# Nanobody mutations at a surface of N-acetylglutamate synthase

The surface covered by this nanobody was a patch of β-strands and adjoining loops on N-acetylglutamate synthase from Eubacteriales. It was largely hydrophobic, interrupted by a threonine and flanked by glutamates in the loops. All structures and binding effects described here came from computation, and none was measured.

Target sequence: MYVAYINERIVGCGAISSFWGKEDESILLTIFVLPELHGKGIGQEIIKTLEKDEYFIRAKRIEIPASITACEFYKKMGYDYKDGLIKVDDEGCFRLEKFKEII

Starting nanobody: QVQLQESGGGLVQAGGSLRLSCAASGSDFYLLNVDWDRQAPGKQRELVATIDIYGLIRYADSVKGRFTISRDNAKNTVYLQMNSLKPEDTAVYYCNALIFDRHRGPEHYWGQGTQVTVSS

A model of the two together, with the target as the first chain:
Amino acid sequence: MYVAYINERIVGCGAISSFWGKEDESILLTIFVLPELHGKGIGQEIIKTLEKDEYFIRAKRIEIPASITACEFYKKMGYDYKDGLIKVDDEGCFRLEKFKEII
Amino acid sequence: QVQLQESGGGLVQAGGSLRLSCAASGSDFYLLNVDWDRQAPGKQRELVATIDIYGLIRYADSVKGRFTISRDNAKNTVYLQMNSLKPEDTAVYYCNALIFDRHRGPEHYWGQGTQVTVSS
Repeated sequence: MYVAYINERIVGCGAISSFWGKEDESILLTIFVLPELHGKGIGQEIIKTLEKDEYFIRAKRIEIPASITACEFYKKMGYDYKDGLIKVDDEGCFRLEKFKEII
Repeated sequence: QVQLQESGGGLVQAGGSLRLSCAASGSDFYLLNVDWDRQAPGKQRELVATIDIYGLIRYADSVKGRFTISRDNAKNTVYLQMNSLKPEDTAVYYCNALIFDRHRGPEHYWGQGTQVTVSS
């Protein structure tokens, strides 16, 4: 779990984990920014930090569940709809993914 | 300081229904993720259902189709609707929440548990 700060003030958090125990797939989870601080680039900085994590670096594919309002943000960060499907899952979320080459 | 309180447990006949509540109270917090776990006497605690901040839901196979998890963010409350109850569902049910405290950040909180007893 990573915690985001501005001038020692806590403003958000995010996490990354393995995707169901697979060593080459990971998932971004629990991306949260204080609502009054939305639109200030904090979410982008959280994602950039998570993309430096060992779980991101080792993975070929990274998945993120997203609300409908967050999809365009994650697309700007290089994620795209899973399997090319613009589809809400049974939980009411879109699934987006990013692929990496093996390093 | 944030506190979690479970409620809605009790004694019910097999085939009946109960609705559990997990309410977060306090100031300056956001309720992120909530899990319902259960533990029967002499058994390991098991995950029953989970709901995250985006509404992503997962169930244990043993409760799929019978239990429904939901959240009311205005009340900082998560519910577990339990239908078609079986004696095997008898356990103490716990909620575990990941809560974002504005001063301390994200922390895990546990409720005290609520007893569910299903008679045959």

Numbering runs sequentially along each chain, with no antibody scheme. Target residues are labelled as such, and all others belong to the nanobody. Each step mutated the best design so far, the incumbent, and was compared with it.

1. R102K, in CDR3, ranked about level with the starting design, which remained the incumbent. The arginine had formed a salt bridge with target E36 while lying close to the like charge of target R9. Lysine kept the bridge, avoided that close approach and leaned against target L34, so here the two cations appeared interchangeable.

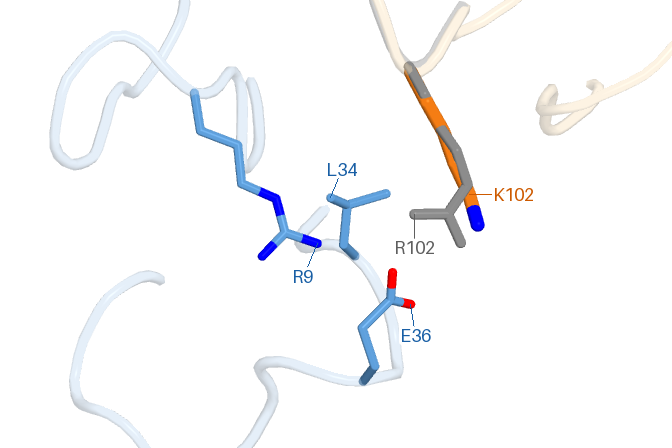
R102K beside target R9, L34 and E36, with the old side chain in gray, the new one in orange and target residues in blue. The close-ups each come from a single predicted structure, whose polar contacts are dashed; a bond that most other predictions lack is treated as absent in the text.

2. P106F was predicted to weaken binding severely. This CDR3 proline had nestled against target M1, V3 and C13, and with phenylalanine the nanobody could not be placed reliably. The patch is nonpolar, but it may have lacked room for an aromatic ring, or the loop may have needed the backbone restraint that proline supplies.

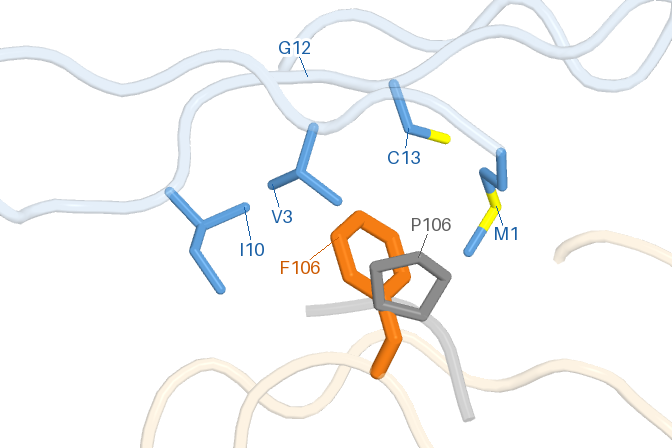
P106F with target M1, V3, I10, G12 and C13.

3. L32F, in CDR1, ranked far worse. The leucine had rested against the ring of target F32, whereas the variant had no dependable binding mode. Pairing two aromatic rings can look attractive, but they need space and a suitable angle, and the smaller leucine probably fitted more easily.

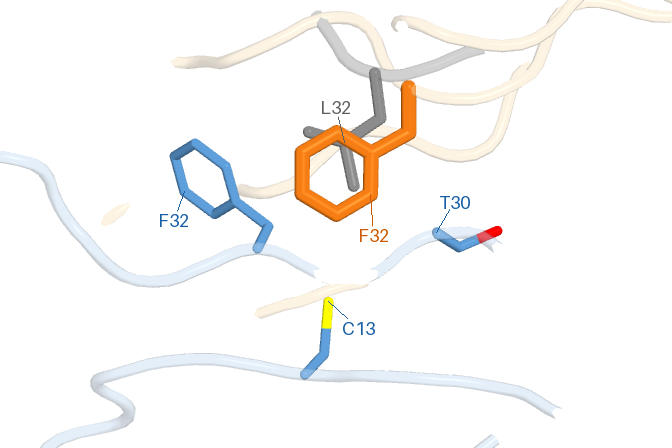
L32F with target C13, T30 and F32.

4. With Y30L, predicted binding was greatly impaired. The CDR1 tyrosine had spread across target F32, L34 and P35, and its replacement left the complex poorly defined. Leucine is hydrophobic too, which suggests that this stretch of target loop called for the reach and flat face of a ring.

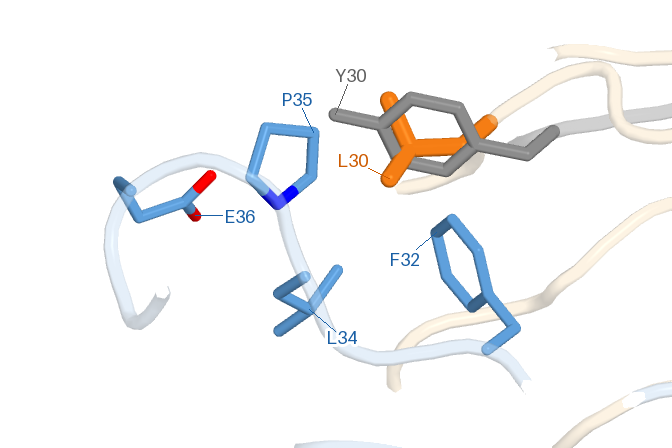
Y30L with target F32, L34, P35 and E36.

5. D52W, in CDR2, was predicted to strengthen binding and gave a new incumbent. The aspartate had made no persistent contact with the target, while tryptophan lay against target W20 and L29. The likely benefit was that a large, mostly nonpolar ring covered hydrophobic surface that a short, charged side chain had left unused.

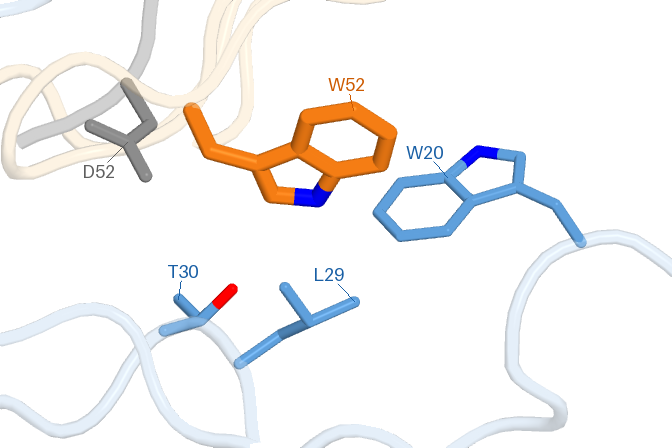
D52W with target W20, L29 and T30.

6. R102L ranked far below the incumbent, which now carried W52. Leucine could not reproduce the arginine's salt bridge with target E36, and no trustworthy arrangement of the complex emerged. Although target L34 offered a nonpolar neighbour, hydrophobicity alone was apparently a poor substitute for the charge pair.

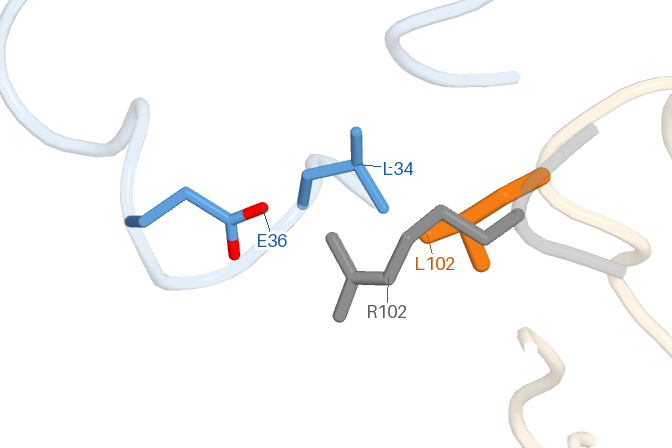
R102L with target L34 and E36.

7. R102K, tried this time in the presence of W52, was predicted to weaken binding, and arginine stayed. The lysine only grazed target I10 and E36, without the salt bridge it had made in step 1. Its shorter reach may have made that bridge more sensitive to how the rest of the nanobody sat.

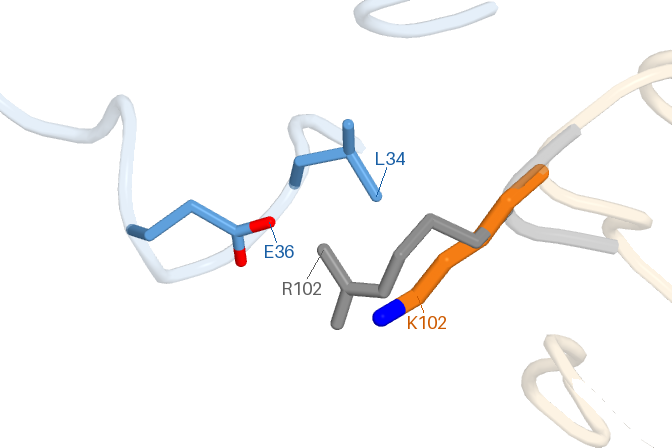
R102K with target L34 and E36.

8. The charge reversal R58E, in CDR2, ranked much worse. Arginine had lain against target W20, and the glutamate variant could not be positioned with any certainty. An indole ring is a good partner for arginine's flat, cationic head and a poorer one for a carboxylate. Repulsion from target E91, which neighbouring CDR2 residues touched, may also have contributed.

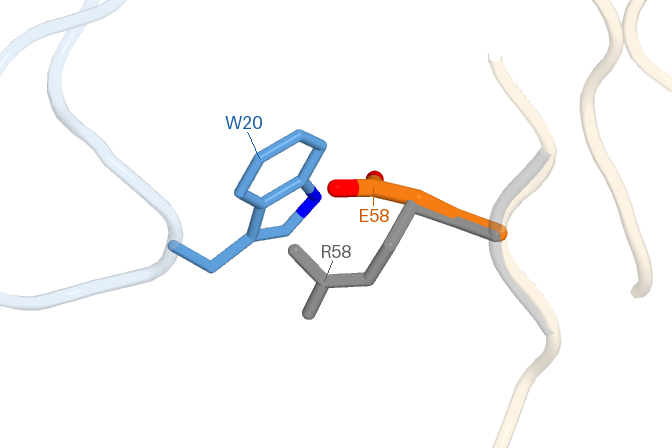
R58E with target W20, the variant laid onto the earlier design's pose.

9. N33Q, in CDR1, was predicted to impair binding heavily. Asparagine had hydrogen-bonded to target T30, which glutamine merely brushed. CDR2 changed as well: W52 gained contact with target T30, but both W52 and L56 came away from target W20, and Y54 lost its hydrogen bond to the backbone of target I31. An extra methylene seemed enough to spoil a close polar fit and shift the neighbouring loop.

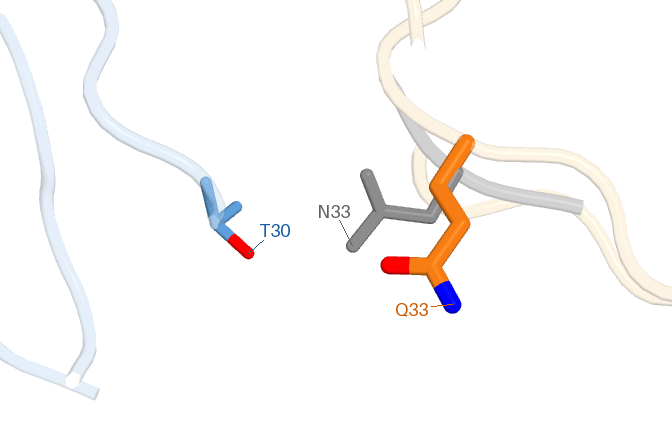
N33Q with target T30.

10. Y54N, in CDR2, ranked better and joined W52 in the incumbent. Tyrosine had hydrogen-bonded to the backbone of target I31 and touched target S67, whereas asparagine bonded to the backbone of target P65. L56 lost contact with target W20, but I57 gained a main-chain hydrogen bond with the backbone of target E91, and R58 now met that glutamate in a salt bridge. The smaller residue probably let CDR2 settle against the target loop, so much of the benefit may have arisen away from the mutation itself.

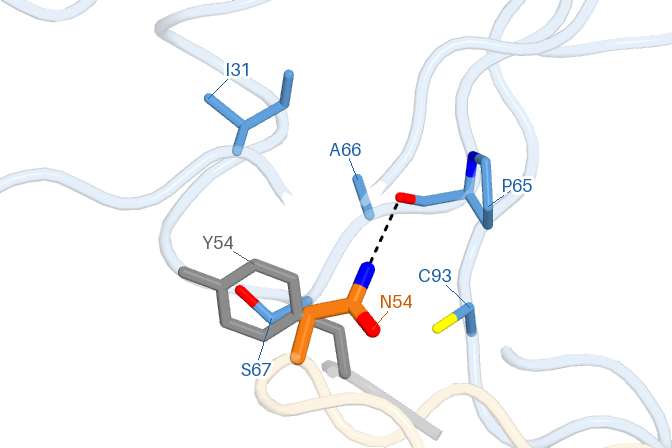
Y54N with target I31, P65, A66, S67 and C93.

11. Y30L, repeated with W52 and N54 in place, was again predicted to weaken binding sharply. Without the tyrosine lying over target F32, L34 and P35, the nanobody's position became uncertain. The gains in CDR2 evidently did not make the CDR1 ring dispensable.

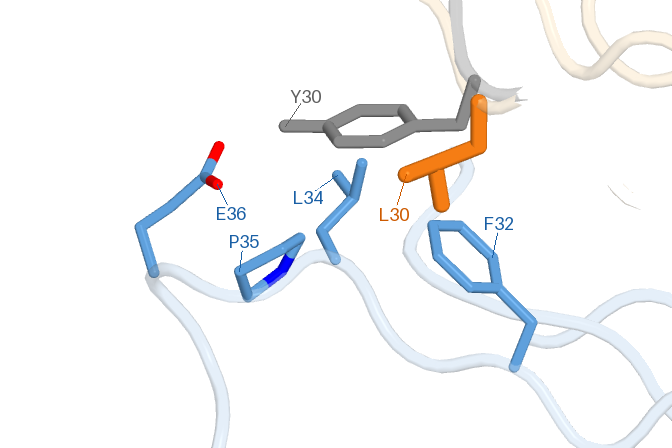
Y30L with target F32, L34, P35 and E36, the variant superposed on the earlier design's pose.

12. R102H ranked far worse than the incumbent. Histidine hydrogen-bonded to target R9 and touched target L34, and F100 picked up target V11. However, the salt bridge to target E36 disappeared, as did the hydrogen bond between N33 and target T30. Histidine is short and mostly uncharged at neutral pH, and its new contacts seemed to be worth less than those it displaced.

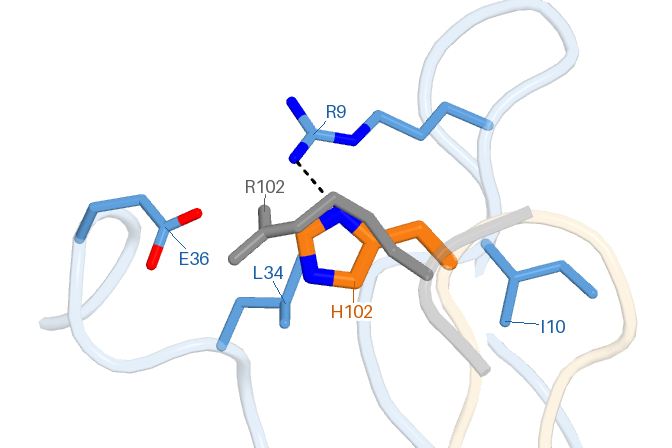
R102H with target R9, I10, L34 and E36.

13. For L98T, in CDR3, the prediction was much weaker binding. Leucine had only skimmed target M1 and T30, and threonine made no lasting contact, so the direct contacts hardly explained the size of the effect. Elsewhere, W52 parted from target W20 and R58 lost its close packing with target E91. Perhaps leucine supported the shape of the nanobody's binding face.

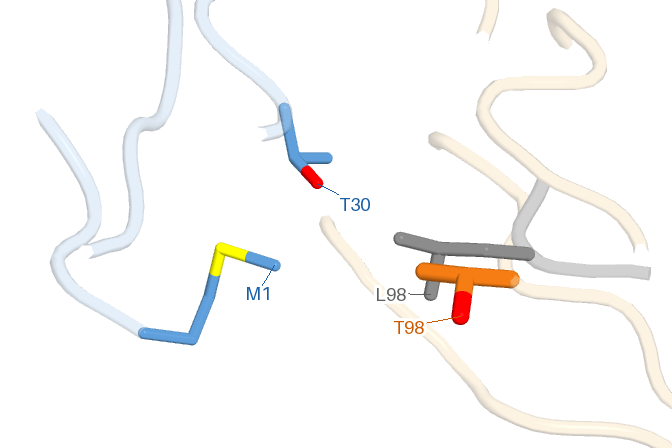
L98T with target M1 and T30.

14. N33D+I57V was predicted to improve binding, and both mutations were carried forward. In CDR1, aspartate kept the hydrogen bond to target T30 and also fitted closely against it. In CDR2, valine kept the backbone hydrogen bond with target E91 and added packing there. Aspartate matches asparagine in length and is a strong acceptor for a hydroxyl, while valine preserves β-branching with less bulk. Either could have helped, but neither was tested alone.

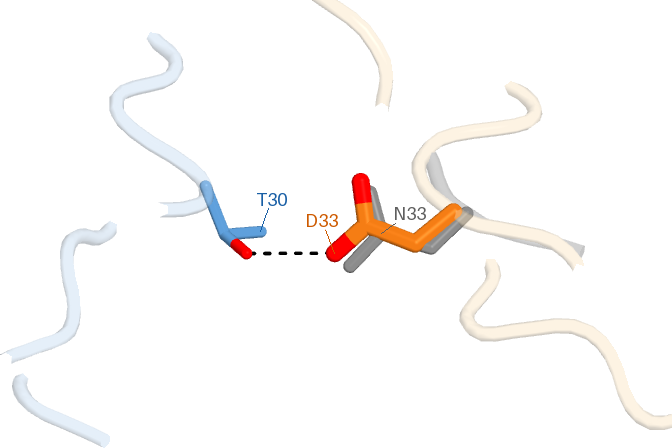
N33D with target T30.

15. L56V+P106R ranked much worse than the new incumbent. L56 in CDR2 had touched target P65 and E91, and P106 had covered target M1, V3 and C13. The double mutant yielded no reliable model of the complex. Valine may have fallen short of its partners, and a long, charged arginine may have suited the nonpolar patch poorly, but their effects could not be separated.

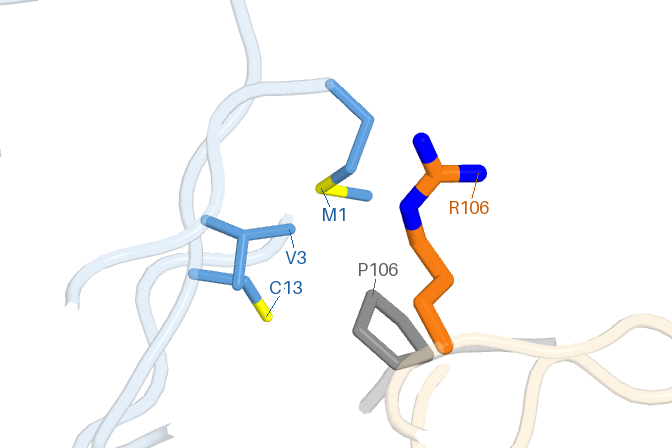
P106R with target M1, V3 and C13, the variant overlaid on the earlier design's pose.

16. Together, L98N+R102K were predicted to impair binding. Asparagine lost leucine's light contact with target M1 and T30, and lysine made only glancing contact with target I10, L34 and E36 in place of the salt bridge. Both changes resembled earlier setbacks, a polar residue at 98 and a missing charge pair at 102, so the loss could not be assigned to either one.

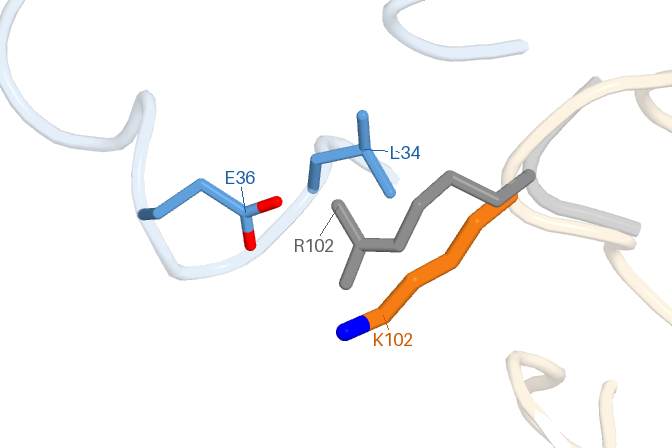
R102K with target L34 and E36.

17. V57T left the ranking essentially unchanged, and valine was retained. Threonine preserved the backbone hydrogen bond with target E91 but gave up the packing against it. This suggested that the main chain mattered most here, with some freedom of polarity in a side chain of similar shape.

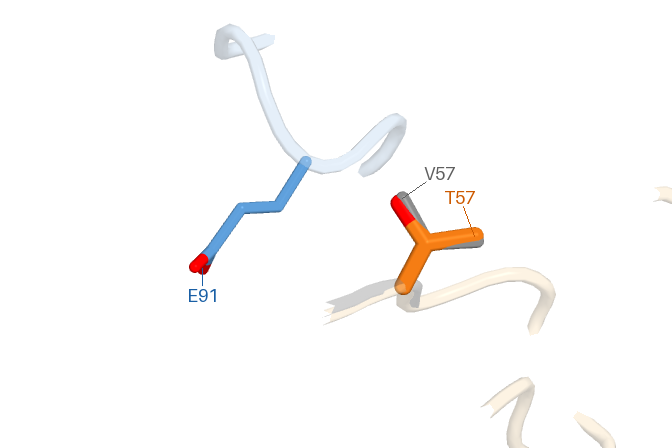
V57T with target E91.

18. R102K, now alone on the incumbent carrying D33 and V57, made no appreciable difference to predicted binding and was not adopted. Lysine held the salt bridge with target E36 and lay against target L34. Across its appearances, lysine matched arginine when the bridge survived, and its designs ranked worse when the bridge was absent.

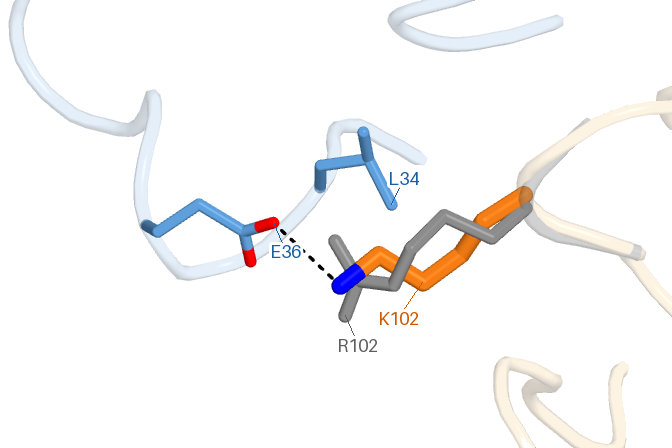
R102K with target L34 and E36.

19. N54W ranked worse, so asparagine stayed. Tryptophan exchanged the hydrogen bond to the backbone of target P65 for the contacts tyrosine had once made, bonding to the backbone of target I31 and touching target S67. Target E91 lost both the backbone bond from V57 and the salt bridge from R58. In CDR3, P106 left target M1 and R102 came near the positive charge of target R9. This near reversal of step 10 supported the idea that a bulky ring at 54 kept CDR2 from settling against target E91.

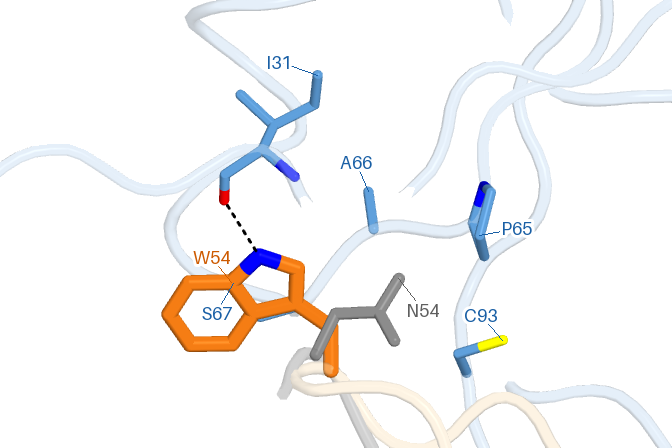
N54W with target I31, P65, A66, S67 and C93.

The best design overall was the one reached in step 14, carrying N33D+D52W+Y54N+I57V. It ranked far better than the starting nanobody, although its interface was predicted with only moderate confidence.

Final nanobody: QVQLQESGGGLVQAGGSLRLSCAASGSDFYLLDVDWDRQAPGKQRELVATIWINGLVRYADSVKGRFTISRDNAKNTVYLQMNSLKPEDTAVYYCNALIFDRHRGPEHYWGQGTQVTVSS

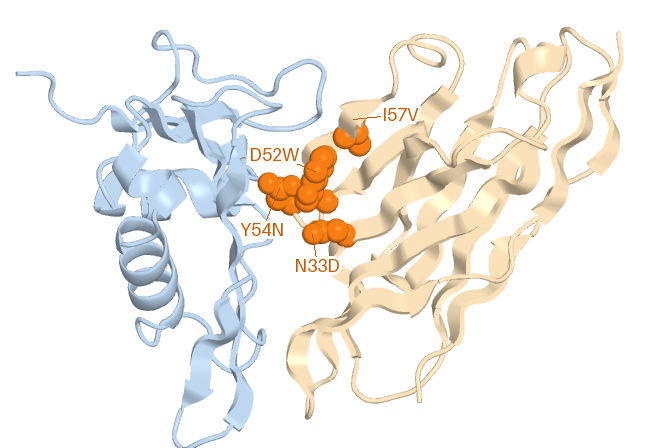
The whole final complex, with the target in pale blue, the nanobody in pale orange and the side chains that differ from the start as orange spheres.

For this target, the predictions favored hydrophobic side chains sized to each patch: an aromatic at 30 across target F32, L34 and P35, leucine at 32 beside target F32, tryptophan at 52 against target W20 and L29, and a compact proline at 106 over target M1, V3 and C13. Leucine was also preferred at 98, despite its scant contact. I53 met target F32, and F100 spanned target I10, G12, C13, F32 and L34, but neither was varied. L56, against target P65 and E91, was changed only as part of a pair.

The favored polar contacts were a short hydrogen-bonding residue at 33 for target T30, a small amide at 54 for the backbone of target P65, and a long cation at 102 for target E36, where arginine was more dependable than lysine. Target E91 was best engaged through the backbone of 57, with either valine or threonine there, and through R58, which also lay against target W20. The predictions argued against large rings at 32, 54 and 106, leucine in place of the ring at 30, extra length at 33, a negative charge at 58, a polar residue at 98, and anything at 102 that gave up the salt bridge.